Client: The target is an XRE family transcriptional regulator from Conexibacter: MEHGVITITTADRLAFGRAVRELRGRRGMSLSELGRATLVHEGYLGAVERAEVEPTLRTMVRVAGGLGVPLSVLVERYETRRRAADGGGRDGGA

The starting nanobody, numbered sequentially, is: QVQLVESGGGLVQAGGSLRLSCAASESSSSISIMGWFRQAPGPEREFVATIRVSDGSTYYRNSVKGRFTISRDNAKNTVYLQMNNMKPEDTAVYYCAASLPRSYPFGEGEVYWGQGTQVTVSS

This is the structural model for those sequences.
């Protein structure tokens, strides 16, 4: 029963939210400006960045478009951060 | 629940001007952002310009800055897009949009779209 099931975790939401924040920061965009470019409420975008919500595919596509990058770029940043989160205990020495 | 009625599209020569208007059926605090998007032949509907209802602040796609101006008449709940120095690349169906934040923080919010108005810039 448990074999092969992949679920979304807090680590996934954190990695995605930080990827959005990173790319938004690179473009010098406020949450308000991204909200205007996407028609996604800026408060909801903030919740995505803080990992308080799991965004839909529609939201992910709109965010990538508002950032001016292909969705694949946003996903790549998520994957990089997700992999770092899996290895993070190594550097923390905990 | 929000009806958006667009007008002002048409044919214009390169370098010319057009003014689009969009009247919303519902005034007031329920609409947070109004704006314009466009879709050229091809798959993507792209952001053009938005205005926030609460403070009148504007935001533009870089390629239209200095040529397009979005404005709003609060008394009529109407948004305008003044398009100057138009280029063939501006040819598209232009859609009015209004964003309502009712689902925040539990969703991305509601967006209403007009039917679109064709703008064609001949060279």
């Amino acid at each position: 029963m448990e074999h092969g099931v992949i679920t979304i975790t807090t680590a996934d939401r954190l990695a995605f939210g930080r990827a959005v924040r990173e790319l938004r920061g690179r473009r010098g965009m406020s949450l308000s400006e991204l909200g205007r470019a996407t028609l996604v409420h800026e408060g909801y975008l903030g919740a995505v960045e803080r990992a308080e919500v799991e965004p839909t595919l529609r939201t992910m596509v709109r965010v990538a478009g508002g950032l001016g990058v292909p969705l694949s770029v946003l996903v790549e940043r998520y994957e990089t951060r997700r992999r770092a989160a899996d290895g993070g205990g190594r550097d923390g020495g905990a | 629940q929000v009806q958006l009625v667009e007008s002002g599209g048409g044919l214009v020569q390169a370098g010319g001007s057009l003014r689009l208007s969009c009247a919303a059926s519902e005034s007031s605090s329920s609409i947070s952002i109004m704006g314009w998007f466009r879709q050229a032949p091809g798959p993507e509907r792209e952001f053009v310009a938005t205005i926030r209802v609460s403070d009148g602040s504007t935001y533009y796609r870089n390629s239209v800055k200095g040529r397009f101006t979005i404005s709003r008449d609060n008394a009529k709940n109407t948004v305008y897009l003044q398009m100057n120095n138009m280029k063939p690349e501006d040819t598209a169906v232009y859609y009015c949009a209004a964003s309502l934040p009712r689902s925040y923080p539990f969703g991305e919010g509601e967006v209403y779209w007009g039917q679109g108005t064709q703008v064609t810039v001949s060279s």

Consultant: All structures and binding effects here come from computation rather than measurement.

Client: The first round is S57R. The binder's Ser57, in CDR2, hydrogen-bonds to the target's Arg36. Does the substitution raise, lower or preserve binding?

Consultant: It lowers predicted binding, and no reliable bound arrangement emerges. Arginine probably sacrifices the hydrogen bond while bringing two positive charges together.

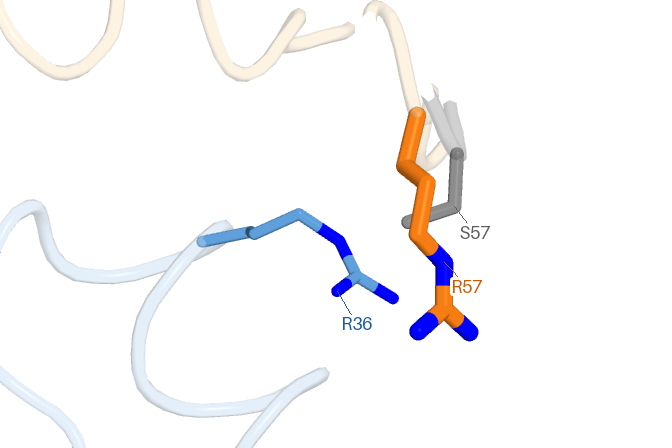
S57R beside target Arg36, with the old side chain gray, the new one orange and target residues blue. The close-ups each come from a single predicted structure, whose polar contacts are dashed; a bond that most other predictions lack is treated as absent in the text.

Client: Is the binder improved by S57W/G107L/E108Q/V111E? Besides Ser57, this replaces three CDR3 residues. Gly107 grazes target Tyr44, and Val111 rests on target Leu39. Glu108 pairs backbones with the target's His41, lies against Tyr44, hydrogen-bonds to Thr59 and forms a salt bridge with Arg58.

Consultant: It appears not; predicted binding worsens, and the docking is uncertain. Losing the salt bridge or putting charge against leucine could hurt, but no single substitution can be blamed.

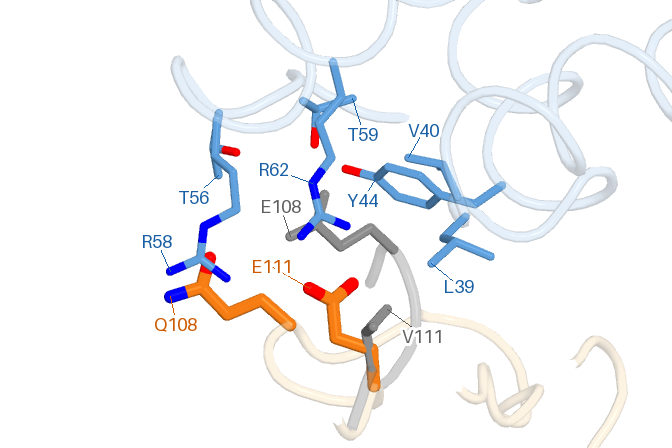
E108Q/V111E laid onto the earlier pose, near target Leu39, Tyr44, Arg58 and Thr59.

Client: Suppose someone swaps in I33W, where CDR1's Ile33 packs against target Arg36 and Leu39. Is that an upgrade?

Consultant: No, a predicted downgrade, with no dependable placement on the target. Tryptophan is probably too bulky for this space.

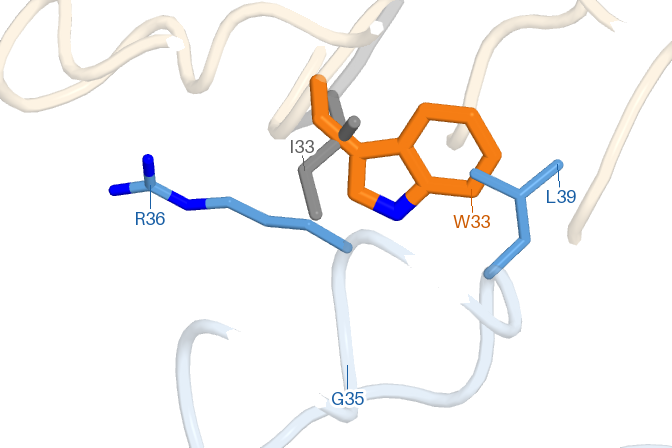
I33W laid onto the earlier pose, near target Arg36 and Leu39.

Client: Take the same isoleucine, against target Arg36 and Leu39, and tell me how I33L affects binding.

Consultant: It raises predicted binding and becomes the running best. Leucine keeps both contacts. Binder Ser57 gains a backbone hydrogen bond to target Arg36, while binder Tyr59 leaves target Met29. Leucine has isoleucine's size but branches farther from the backbone, which may let the surfaces settle together better.

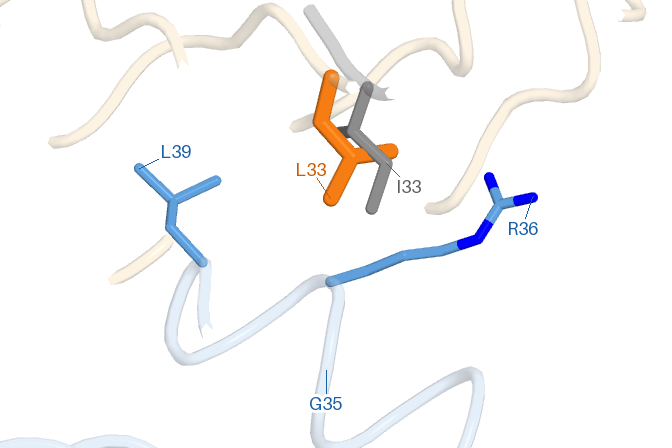
I33L beside target Arg36 and Leu39.

Client: CDR2's Thr50 also sits against target Arg36. Is the running best improved by T50I?

Consultant: It appears not; predicted binding worsens sharply, leaving no trustworthy pose. Isoleucine is larger and lacks the hydroxyl, so this spot may need something small or polar.

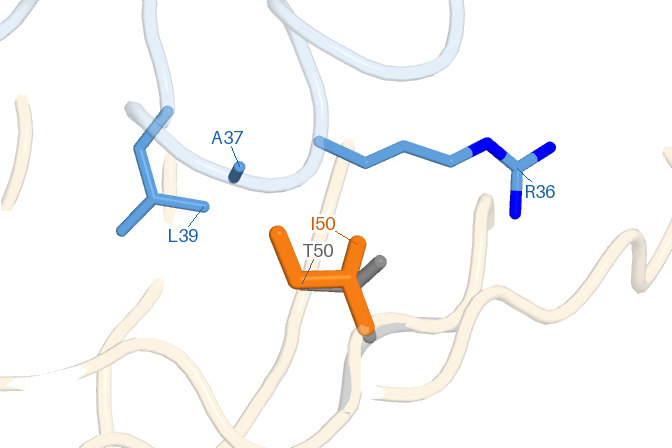
T50I laid onto the earlier pose, near target Arg36, Ala37 and Leu39.

Client: CDR3's Arg102 has no lasting contact with the target. Would R102P be an upgrade?

Consultant: Yes, a predicted upgrade, and it carries forward. Pro102 packs against target His41, although binder Tyr104 loses target Gly43 and Tyr44, and binder Glu108 loses target Val40. Proline may help shape the loop, but this exchange of contacts does not settle the reason.

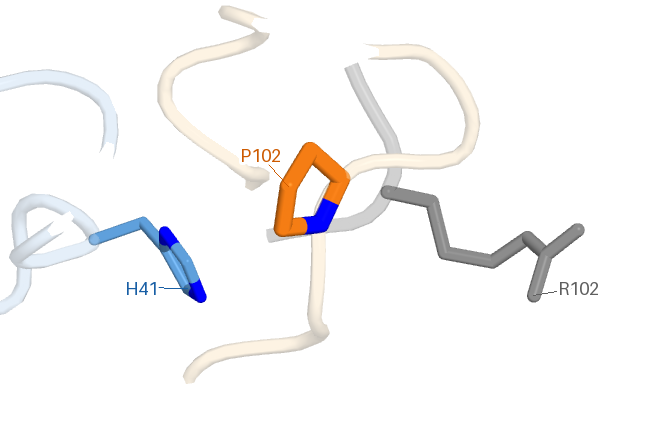
R102P beside target His41.

Client: CDR2's Tyr59 lies against target Glu33 and Arg36, and binder Gly107 brushes target His41 and Tyr44. Does Y59G/G107N raise, lower or preserve binding?

Consultant: It lowers predicted binding greatly, and the binder finds no convincing position. Stripping the aromatic ring from the target's helix is a plausible cause, though Asn107 may contribute.

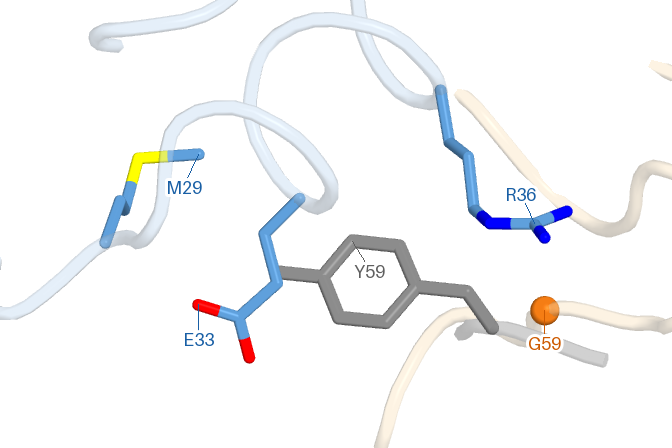
Y59G near target Met29, Glu33 and Arg36.

Client: Is the binder improved by G107D alone, at that glycine skimming target His41 and Tyr44?

Consultant: It appears not; the prediction hardly changes, so the running best stays. Aspartate touches the same residues just as lightly, suggesting that it fits without adding much.

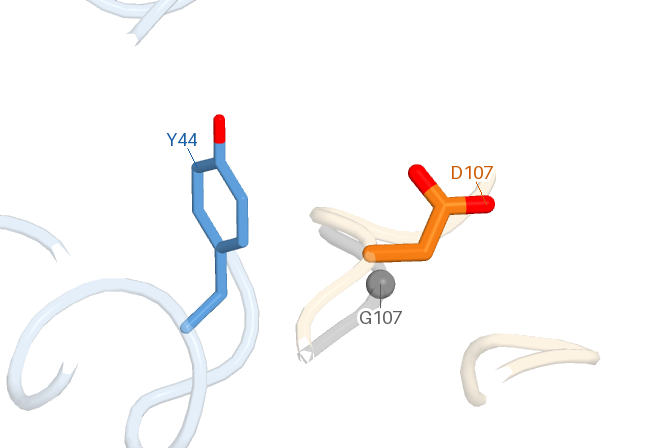
G107D beside target Tyr44.

Client: Suppose someone tries P101K/F106Y in CDR3. Pro101 makes no consistent contact, and Phe106 rests on target Ala47. An upgrade?

Consultant: No, more of a wash in the prediction, and it is not kept. Lys101 stays unengaged. Tyr106 retains target Ala47, reaches Val53 and hydrogen-bonds to Glu52, while binder Trp113 meets target Leu39. The added contacts bring no evident benefit.

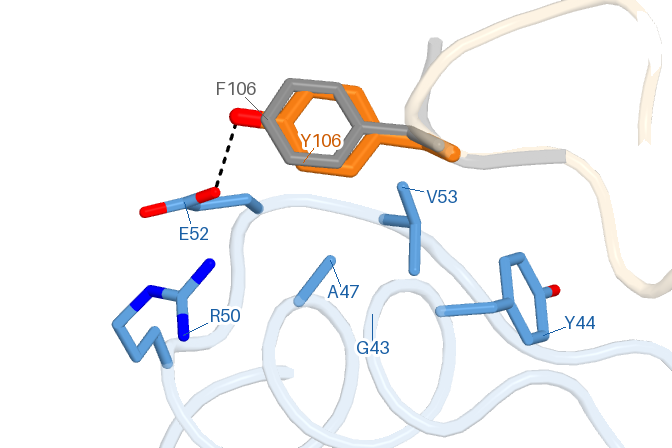
F106Y among target Tyr44, Ala47, Glu52 and Val53.

Client: CDR1's Ser32 has no regular partner, and binder Gly107 still grazes target His41 and Tyr44. Tell me what S32D/G107D does to binding.

Consultant: It raises predicted binding, giving a new running best. Asp32 lightly touches target His41, and Asp107 brushes target Tyr44. Since G107D alone is neutral, Asp32 or the pairing probably matters. Negative charge may suit this arginine-rich target, but such faint contacts explain little.

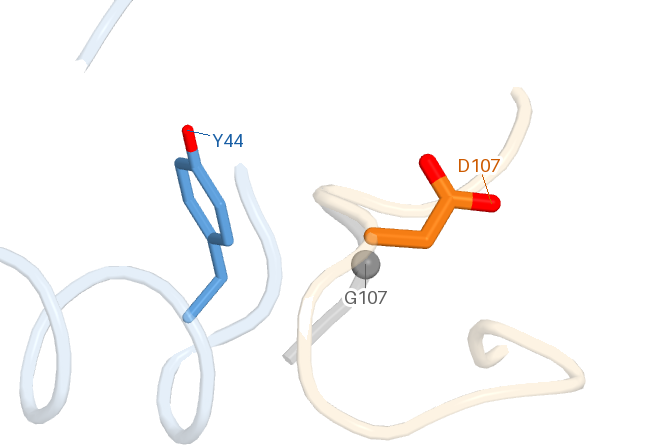
G107D next to target Tyr44.

Client: Binder Phe106 now packs against target Ala47, Glu52 and Val53. Is the design improved by F106Y alone?

Consultant: It appears not; predicted binding is about level, so phenylalanine stays. Tyrosine keeps those contacts and hydrogen-bonds to target Glu52. That bond may merely repay the cost of taking the polar groups out of water.

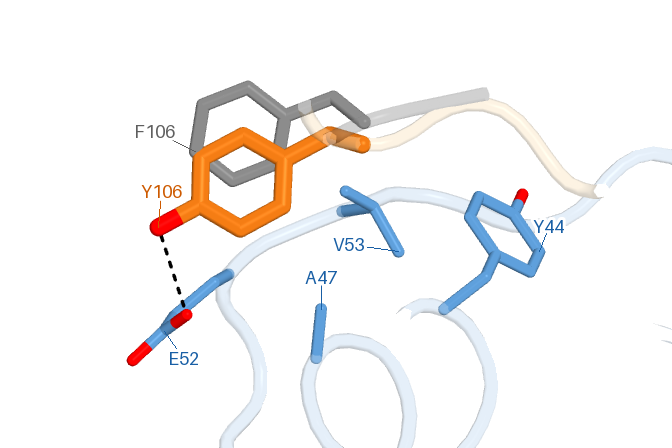
F106Y beside target Ala47, Glu52 and Val53.

Client: Would L33F/Y59E/A97S/F106R be an upgrade? Binder Leu33 contacts target Arg36 and Leu39, and binder Tyr59 contacts target Glu33 and Arg36. In CDR3, Ala97 grazes target Leu39, and Phe106 covers target Ala47, Glu52 and Val53.

Consultant: No, a large predicted downgrade, with no credible complex. Two aromatic contacts give way to charges, one beside the target's acidic Glu33, and phenylalanine may crowd position 33. Their effects cannot be separated.

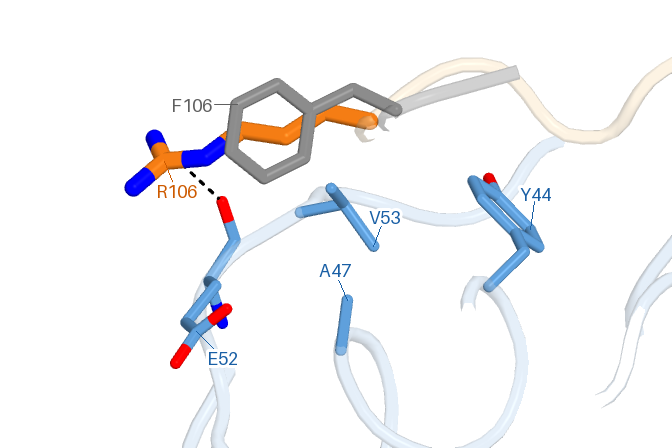
F106R near target Ala47, Glu52 and Val53.

Client: Does D32Y/Y59V/S99F/F106R raise, lower or preserve binding? Binder Asp32 brushes target His41, CDR3's Ser99 meets target Leu39, and binder Tyr59 and Phe106 sit as just described.

Consultant: It lowers predicted binding steeply, again without a settled pose. Every variant removing Tyr59 fares badly, which suggests that its ring matters, but each carries other substitutions too.

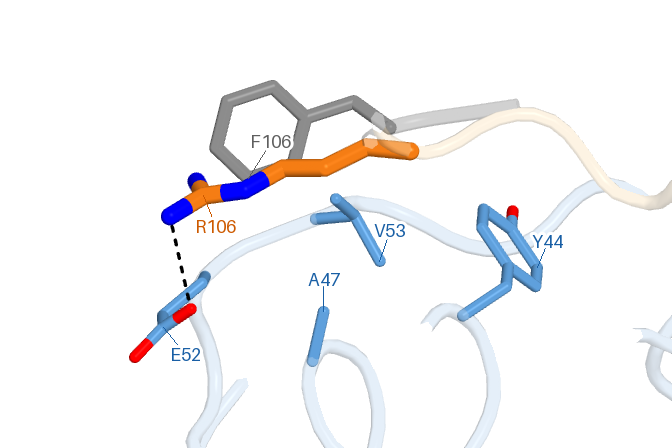
F106R with target Tyr44, Ala47, Glu52 and Val53.

Client: Is the binder improved by L33I/E108D? Leu33 packs against target Arg36 and Leu39, while Glu108 engages target His41, Tyr44, Arg58 and Thr59.

Consultant: It appears not; predicted binding worsens. Both replacements keep the same contacts, including the salt bridge, so any difference is subtle. Isoleucine's earlier disadvantage could account for it, and aspartate's shorter reach might add to it.

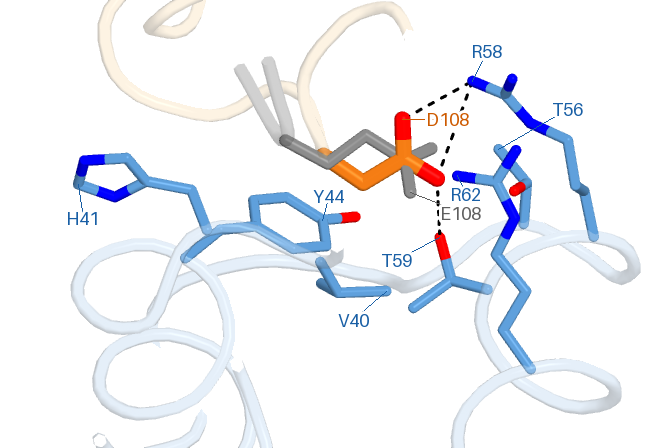
E108D among target His41, Tyr44, Arg58, Thr59 and Arg62.

Client: Neither CDR2's Gly56 nor CDR3's Leu100 touches the target consistently. Suppose someone swaps in G56D/L100P. An upgrade?

Consultant: Yes, a predicted upgrade, and the new running best. Asp56 stays unengaged, but Pro100 makes a backbone hydrogen bond to target His41. Binder Asp107 gains one too, and packs against that histidine. The loop may be better seated, though either substitution could be responsible.

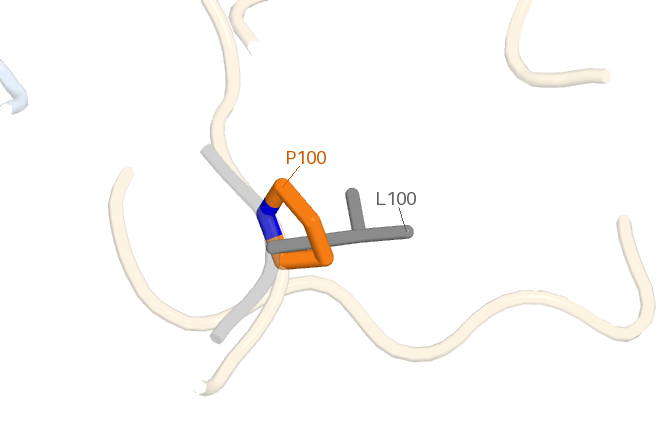
L100P, with no target residue close enough to be drawn.

Client: Tell me how P100L/P101K/P102R/F106Y affects binding. At target His41, binder Pro100 makes its backbone bond, Pro101 grazes and Pro102 packs. Phe106 covers target Ala47, Glu52 and Val53.

Consultant: It roughly preserves predicted binding, so the running best stands. Leu100, Lys101 and Arg102 keep the same contacts with target His41, and Tyr106 packs against target Ala47 and Val53. Evidently the prolines are not essential in this combination, which cautions against crediting earlier gains to rigidity alone.

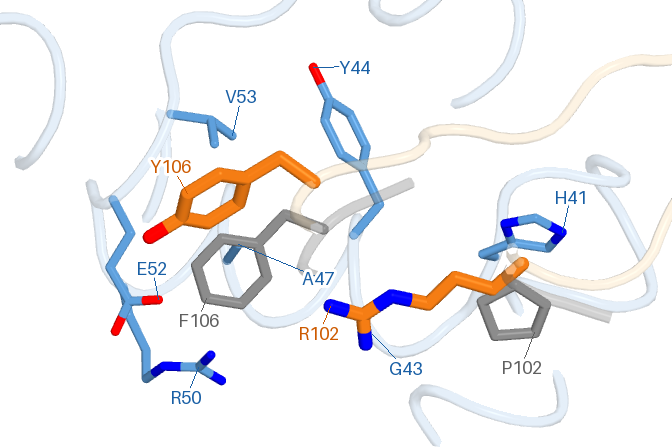
F106Y/P102R near target His41, Ala47, Glu52 and Val53.

Client: Is the binder improved by S99L/S103R/F106Y/E110I, all in CDR3? Ser99 now only skims target Leu39, Ser103 and Glu110 lack stable contacts, and Phe106 lies on target Ala47, Glu52 and Val53.

Consultant: It appears so; predicted binding improves, and all four are kept. Leu99 packs against target Leu39 and His41, while Tyr106 retains the ring's contacts and hydrogen-bonds to target Glu52. Arg103 and Ile110 stay unengaged, and binder Asp107 stops packing on target His41. With F106Y neutral earlier, leucine's added hydrophobic contact is a plausible explanation, though it is not tested alone.

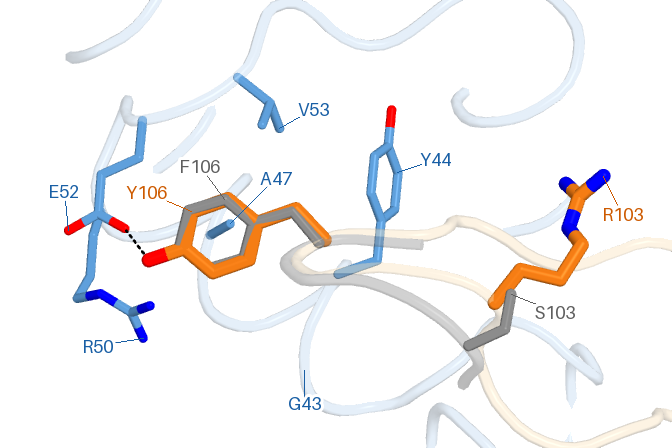
F106Y/S103R near target Tyr44, Ala47, Glu52 and Val53.

Client: Which design is best overall?

Consultant: That last one, with a confidently modelled interface and far better predicted binding than the start. It carries S32D/I33L/G56D/S99L/L100P/R102P/S103R/F106Y/G107D/E110I and reads: QVQLVESGGGLVQAGGSLRLSCAASESSSSIDLMGWFRQAPGPEREFVATIRVSDDSTYYRNSVKGRFTISRDNAKNTVYLQMNNMKPEDTAVYYCAALPPPRYPYDEGIVYWGQGTQVTVSS

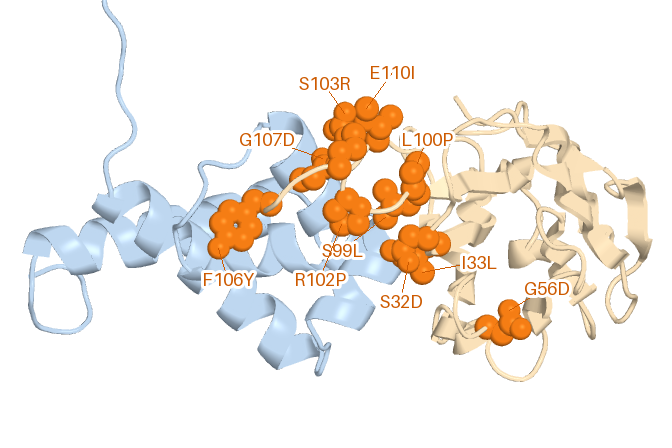
The final complex, with the target pale blue, the binder pale orange and side chains that differ from the start as orange spheres.

Client: What does this target want from a binder?

Consultant: The predictions favor a close fit around target Arg36: leucine at binder position 33, threonine at 50, a small hydrogen-bonding serine at 57 and, probably, tyrosine at 59. They favor hydrophobic cover for target Leu39, supplied by binder Leu33, Phe37, Leu99 and Val111.

Target His41 takes backbone hydrogen bonds from binder positions 100, 107 and 108, so loop placement seems to matter more there than proline itself. Binder Glu108 supplies negative charge for target Arg58 and Arg62, and binder Arg52 pairs with target Glu42. At binder position 106, phenylalanine and tyrosine serve about equally over target Ala47 and Val53.

The predictions argue against tryptophan at binder position 33, isoleucine at 50 and arginine at 57. Removing Tyr59, neutralizing Glu108, charging position 111 or putting arginine at 106 also looks risky, though that evidence comes only from combined substitutions.